# Recognizing a sheet surface on an acyl-CoA thioesterase

A site built largely from strands poses a double problem: backbone groups that give up water need new hydrogen-bond partners, while nonpolar side chains need a matching shape. On this acyl-CoA thioesterase from Pseudomonadota, a 70-residue minibinder faced such a surface, bordered by an arginine-rich loop.

Target sequence: MSVENGADIRREDFGYRLQIPTRWEDCDAYGHVNNVVYYSWFDTAVTRMLYERGVISLHESPAIGLCVESHCTYYKPVEFPQEIEARVRVGRAGSKSLRYEIALFLEGEDSPAASGYFVHVFVDRHTRRSTPLSGAARGAIADLVVAG

Starting binder: HKSFYVNMRDDGEPIIATLAAESEEDLDKMLKLFEKYWDEYAEKYGGDLEKLIEKFLEKFVEEAEKALNQ

Predicted complex (target, then binder):
């Protein structure tokens, strides 16, 4: 995915979509949604996709994360009360990992407001080893995998 | 000074580690570090998942900082 120019990032090149409304409480004094909220949107879109596709199941325990700023390219600010269309694709499907590419679009706009990427590594809960995704899990996201 | 992100969730199946970095090259380095140290720590702390994740993440962050900012 091009980091320097969002003009080549097209909505139709992403197979999964999720509509997310903005929240007033997420905006800074200038009316712009805070950067940390973008990472929450990326996580939400990917996690919902994995859950809906049966790749993961969730327990009722809270997660603990160490947040060091992840890479996100901002093309234009997002403001309340806009809604974003989060788009997800799999840019690389490794044996034990998936690399996601995410783009956020504003309603009525063909160019994204932001884009980013991150990787999940999967670990088997029982063996405690990083593990290949099952054939069923790979099949469940195969339509989202793009040539990198 | 390069930034990166690592997080592990123990509230799902499978367990998910999330990695992000400023470049694909740096992300690849992080993936290699994950594979290098995870199994070692899983053997060392295998009876306590919360401690395993905590101790692994401490080591991982230290090593990723070194590798990405050399």
């Amino acid at each position: 995915m091009s980091v320097e120019n969002g003009a080549d990032i097209r909505r139709e090149d992403f197979g999964y979509r999720l509509q997310i409304p903005t929240r007033w409480e997420d905006c800074d004094a200038y009316g712009h949604v805070n950067n940390v909220v973008y990472y929450s949107w990326f996580d939400t879109a990917v996690t919902r996709m994995l859950y809906e596709r049966g790749v993961i199941s969730l327990h009722e325990s809270p997660a603990i994360g160490l947040c060091v700023e992840s890479h996100c390219t901002y093309y234009k600010p997002v403001e309340f009360p806009q809604e974003i269309e989060a788009r997800v694709r799999v840019g690389r499907a490794g044996s034990k990992s998936l690399r996601y590419e995410i783009a956020l679009f504003l309603e009525g706009e063909d160019s994204p407001a932001a884009s980013g990427y991150f990787v999940h590594v999967f670990v088997d809960r029982h063996t405690r080893r990083s593990t290949p995704l099952s054939g069923a899990a790979r099949g469940a996201i195969a339509d989202l995998v793009v040539a990198g | 000074h390069k930034s990166f992100y690592v997080n592990m969730r123990d509230d799902g199946e499978p367990i998910i580690a999330t990695l992000a970095a400023e470049s694909e090259e740096d992300l690849d380095k992080m993936l290699k570090l994950f594979e290098k140290y995870w199994d070692e720590y899983a053997e060392k702390y295998g009876g306590d998942l919360e401690k395993l994740i905590e101790k692994f993440l401490e080591k991982f962050v230290e090593e990723a900082e070194k590798a990405l900012n050399q």

All structures and binding effects described here were computed rather than measured. A script chose mutations in the binder, and each candidate was compared with the baseline, the best design up to that point.

## S3->F, S23->Y and D48->R

In predicted binding, the candidate with S3->F, S23->Y and D48->R was severely impaired. The serines had made hydrogen bonds with target E69 and Y117. The mutant could not be placed reliably, so contacts offered no explanation.

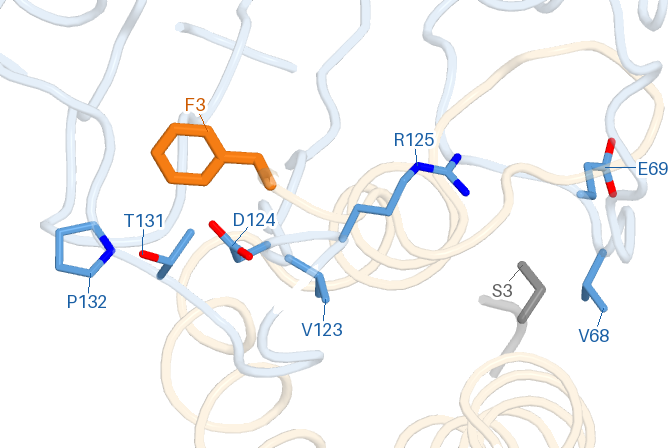
S3->F overlaid on the earlier pose near target V68 and E69, with the old side chain gray, the new orange and target residues blue. The close-ups each come from a single predicted structure, whose polar contacts are dashed; only those that persist from model to model count as bonds in the text.

## D11->Y, A17->F and G46->Q

Computed against the baseline, D11->Y, A17->F and G46->Q were positive for binding and were carried forward. Binder Y11 lay against target I56, L58 and S61. Binder F17 kept the backbone pairing with target V121 and reached V123, while position 46 lost its hydrogen bond to target R128. Added nonpolar burial plausibly helped, though no mutation was isolated.

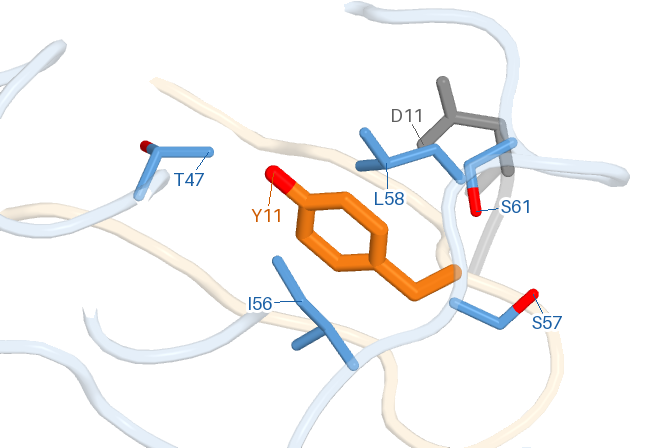
D11->Y near target I56, L58 and S61, with the old binder overlaid on the new pose.

## P14->A, A20->V and D28->E

When P14->A, A20->V and D28->E were introduced, predicted binding weakened. Alanine gave up proline's contacts with target I56 and F122, and valine met target H71 instead of F118. Glutamate kept a salt bridge to target R92 but lost R99. Any of these changes could have contributed.

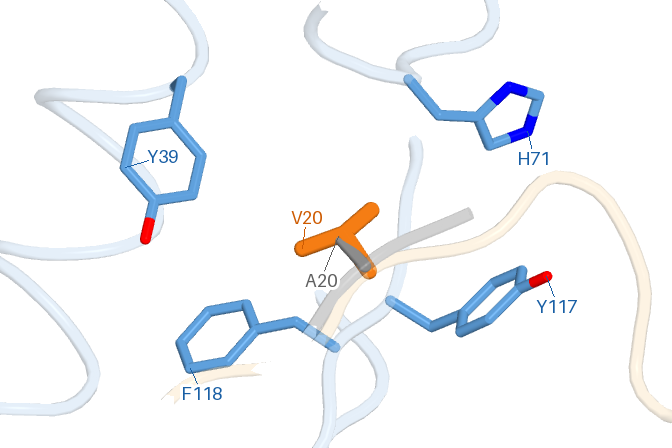
A20->V beside target H71, Y117 and F118.

## F4->Y

With F4->Y, modelled engagement of the target intensified, and the mutation joined the baseline. This first-strand position exchanged a backbone hydrogen bond to target E69 for contact with C67. The added hydroxyl had no identified partner, leaving the reason for the gain uncertain.

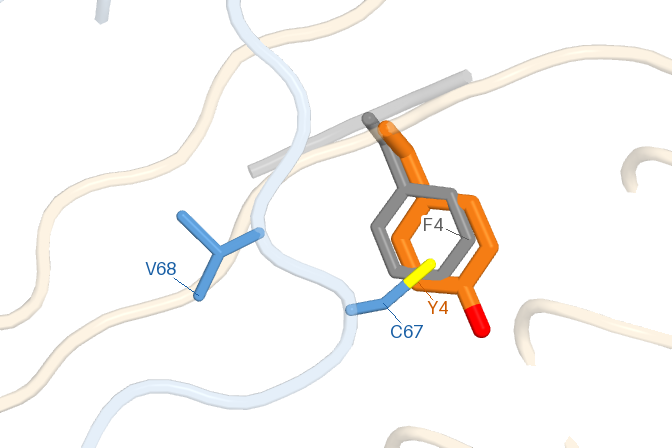
F4->Y beside target C67 and V68.

## Y11->G, F17->A and Q46->G

With Y11->G, F17->A and Q46->G, the binder was predicted to hold the target far more loosely. No dependable complex emerged. Removing the rings that had covered target I56 and V123 was a possible cause.

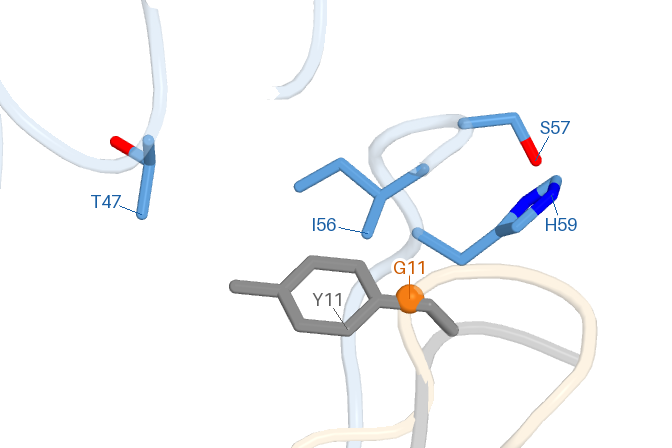
Y11->G near target T47, I56 and H59.

## G12->Y and D39->Q

G12->Y and D39->Q produced much looser predicted binding than the baseline. The backbone of binder G12 had bonded to target R125, whereas binder D39 only grazed the target. Glycine permits turns that other residues resist, but the mutant's placement was too uncertain to confirm loop strain.

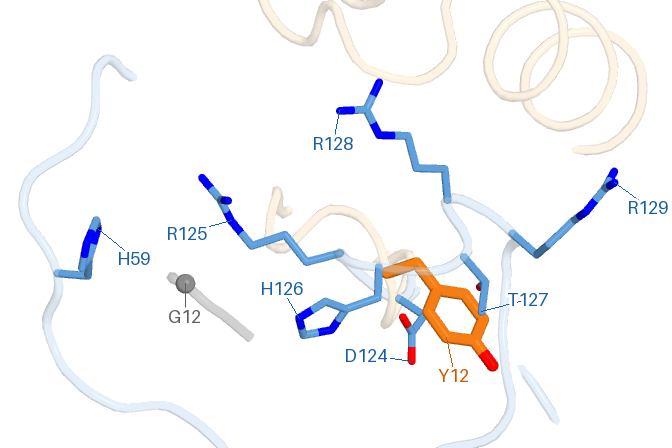
G12->Y overlaid on the earlier pose near target H59, R125 and H126.

## M8->F

The M8->F candidate was impaired in predicted binding. Backbone pairing with target I64 survived, but packing against it disappeared, and binder F17 lost target V123. New contacts at binder S3 and Y5 did not compensate. Flexible methionine apparently fitted this strand position better than a rigid ring.

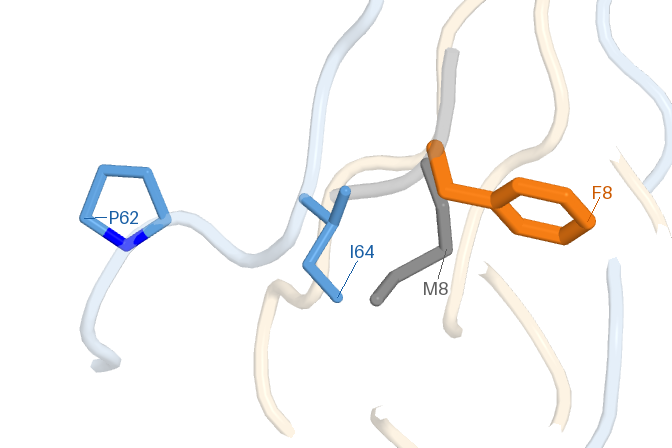
M8->F beside target P62 and I64.

## I16->W, S23->K and L49->M

The computed outcome of I16->W, S23->K and L49->M was strongly negative for binding. Tryptophan retained target H120 and F122 and added L50, V55, I56 and L133. Lysine found no stable partner, and methionine still met target R128. Elsewhere, binder M8, D10 and E13 lost interactions, suggesting that the extra bulk may have displaced neighboring segments.

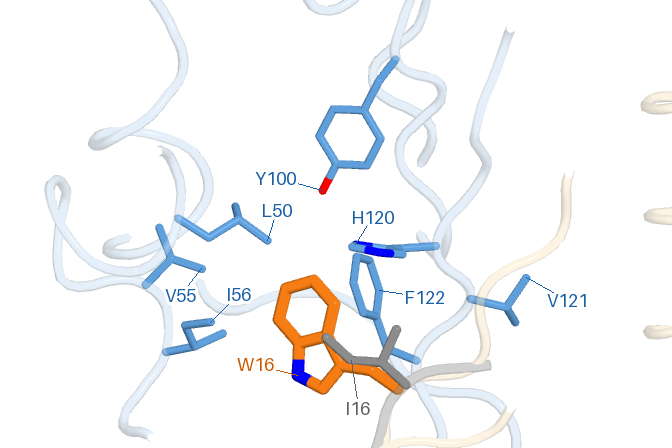
I16->W among target L50, V55, I56, H120 and F122.

## I16->V, E22->K and D39->E

Introducing I16->V, E22->K and D39->E weakened modelled binding. Valine still touched target H120 and F122. Position 22 lost its backbone hydrogen bond to target H71 while reaching C72, and binder E39 gained a salt bridge to target R129. These mixed changes did not clearly explain the decline.

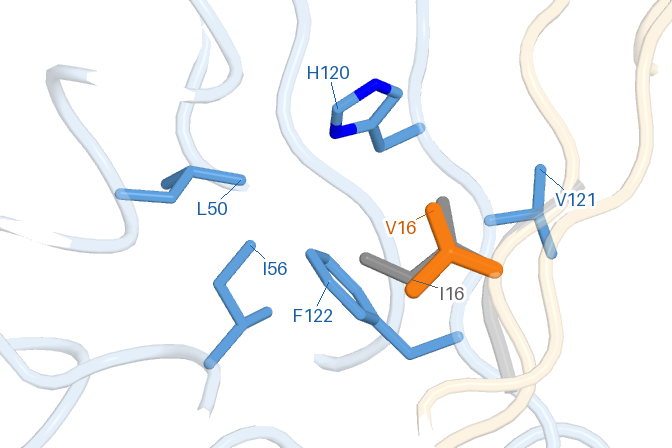
I16->V near target I56, H120 and F122.

## Y11->Q and I15->E

With Y11->Q and I15->E, predicted engagement waned sharply. Glutamine traded tyrosine's contact with target I56 for hydrogen bonds to H59 and S61. Glutamate added salt bridges to target R125 and R128, but binder M8 came unpaired from target I64. Polar groups pay to shed water, and the new bonds may not have repaid that cost.

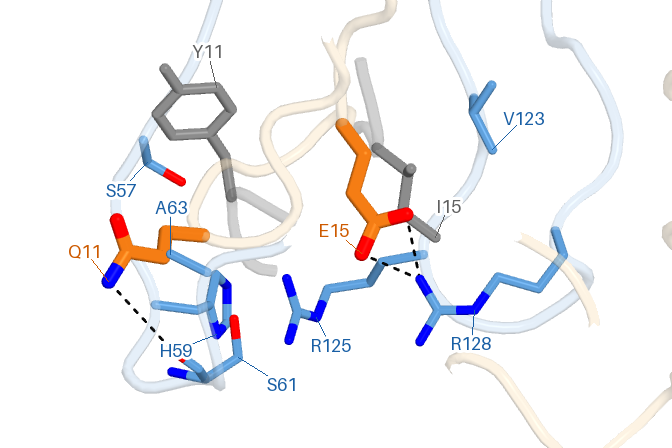
I15->E and Y11->Q near target H59, S61, V123, R125 and R128.

## F17->A, A21->V and Q46->G

The candidate carrying F17->A, A21->V and Q46->G was expected to bind far more loosely. Its position on the target was unresolved. Of the replaced residues, only F17 had made substantial contact, with target V121 and V123, so suspicion fell on the missing ring.

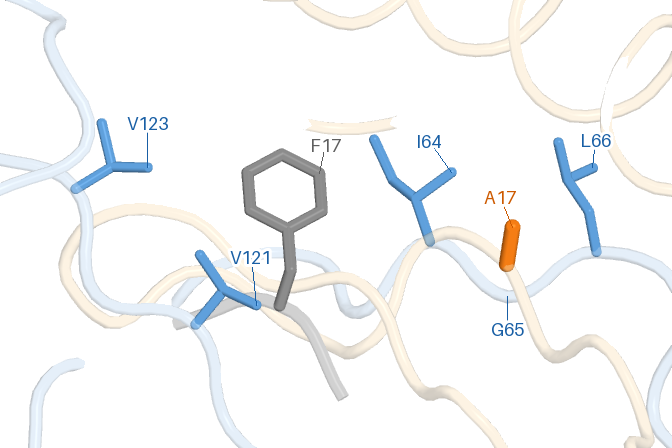
F17->A overlaid on the earlier pose near target L66, V121 and V123.

## F17->L, E24->Q and L57->F

Compared with the baseline, F17->L, E24->Q and L57->F produced much looser computed binding. They removed the ring beside target V123, neutralized the partner of target R99 and enlarged the side chain against target L66. Without a trustworthy complex, these effects could not be weighed.

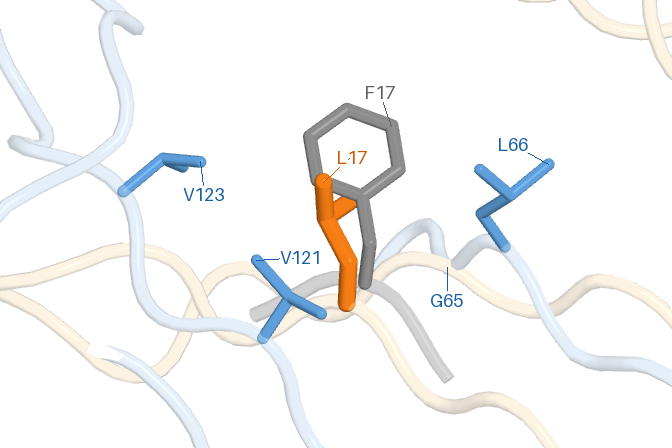
F17->L near target L66, V121 and V123.

## Y11->G, F17->A and K29->L

The Y11->G, F17->A and K29->L candidate was greatly impaired in predicted binding. Both shortened residues made backbone hydrogen bonds, but their former contacts with target I56 and V123 vanished, and binder M8 separated from target I64. Position 29 stayed outside the interface, which pointed toward the lost rings as the likelier cause.

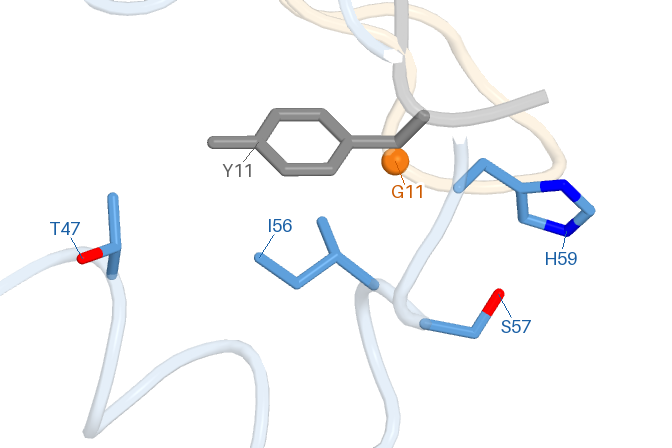
Y11->G beside target I56, S57 and H59.

## P14->Y, A20->G and I53->F

P14->Y, A20->G and I53->F were computed to be positive for binding and entered the baseline. Tyrosine kept target F122, extended to T131 and L133, and hydrogen-bonded to the backbone of S134. On the binder's second helix, F53 settled against target I64, which isoleucine had scarcely reached. Position 20 remained peripheral. Both rings plausibly filled unused space, though their contributions were not separated.

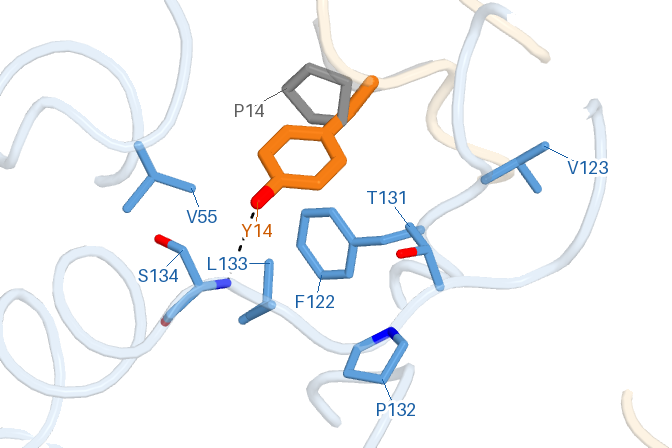
P14->Y among target F122, T131, L133 and S134.

## I16->A, F17->Y and E65->K

When I16->A, F17->Y and E65->K were introduced, predicted binding weakened greatly. On the binder's second strand, I16 had covered target H120 and F122, and F17 had rested on target V121; binder E65 had only brushed target V68. Lost packing or a buried hydroxyl could have been responsible, but no reliable placement was available to check either idea.

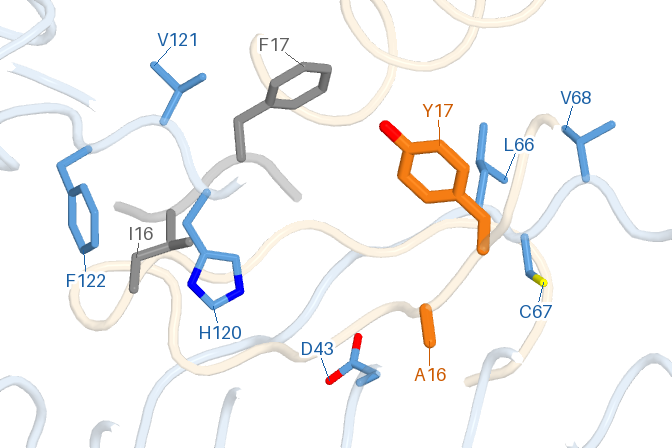
I16->A and F17->Y overlaid on the earlier pose near target L66, H120, V121 and F122.

## Y4->F, D39->E and F53->I

With Y4->F, D39->E and F53->I, modelled engagement fell steeply. The three positions kept their respective target partners, V68, R129 and I64, although binder E39 retained only the salt bridge and binder Y14 lost its bond to target S134. Such modest changes poorly explained so large a decline.

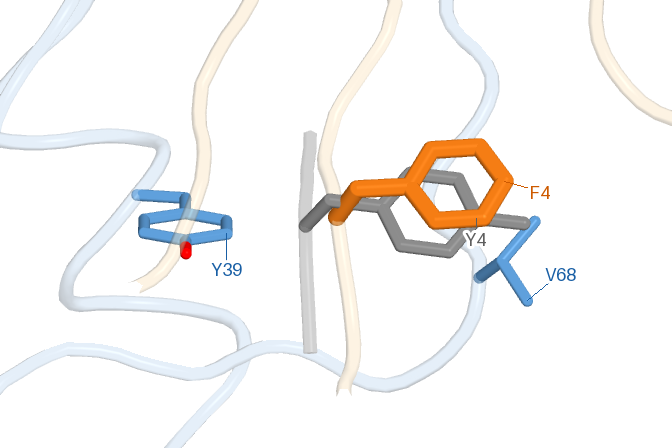
Y4->F near target Y39 and V68.

## Q46->G and V61->I

The candidate with Q46->G and V61->I was predicted to bind more tightly and became the baseline. On the second helix, isoleucine kept target V68 and also reached L66. Loop position 46, restored to glycine, lost a backbone hydrogen bond to target R128. Fuller nonpolar packing seemed the likelier source of the gain, though neither mutation was tested alone.

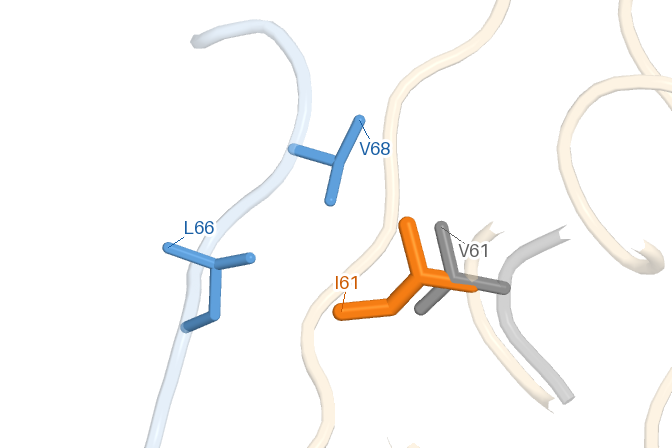
V61->I beside target L66 and V68.

## N7->E, R9->A and E43->D

N7->E, R9->A and E43->D produced far looser computed binding than the baseline. On the first strand, glutamate gave up asparagine's hydrogen bond to the backbone of target G65 and brought a negative charge close to target D43. Alanine still touched target A63, and the binder's new aspartate kept the salt bridge to target R129. Repulsion and the lost bond were therefore plausible causes.

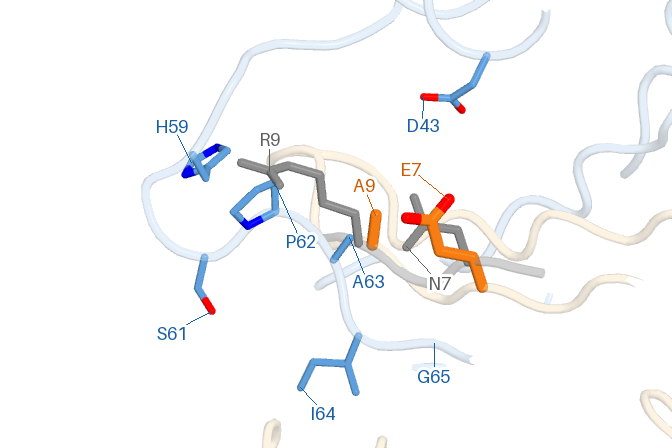
N7->E and R9->A near target D43, A63 and G65.

## The resulting design

The best design carried F4->Y, D11->Y, P14->Y, A17->F, A20->G, I53->F and V61->I. Its interface was modelled with confidence, and it was predicted to bind far better than the starting binder.

Final binder: HKSYYVNMRDYGEYIIFTLGAESEEDLDKMLKLFEKYWDEYAEKYGGDLEKLFEKFLEKFIEEAEKALNQ

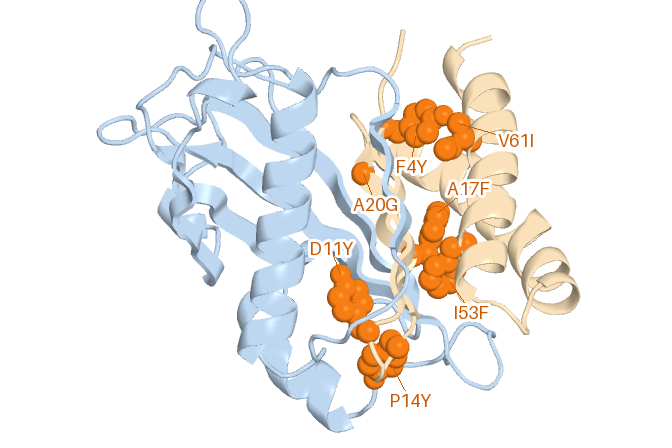
The whole final complex, with the target pale blue, the binder pale orange and side chains that differ from the start as orange spheres.

## What this target asks of a binder

The predictions favored a binder whose two strands paired with the target's backbone, the first along I64 to V68 and the second along Y117 to V123. Aromatic side chains built on that frame: binder Y11 against target I56, Y14 against target F122 and L133, and F17 against target V121. Tyrosine at binder position 4 was the only gain traced to a single mutation. On the second helix, binder F53, L57 and I61 gave target I64, L66 and V68 a nonpolar cover.

The predictions also favored keeping the binder's flexible M8, medium-sized I16, glycine at loop position 12 and neutral, hydrogen-bonding N7. They argued against replacing binder Y11 or F17, placing rings at positions 8, 12 or 16, or bringing an acid near target D43, although most of this evidence came from combined mutations. Extra salt bridges to the target's arginine-rich loop did not rescue the candidates that gained them, suggesting that backbone pairing and well-fitted nonpolar contact mattered more than added charge.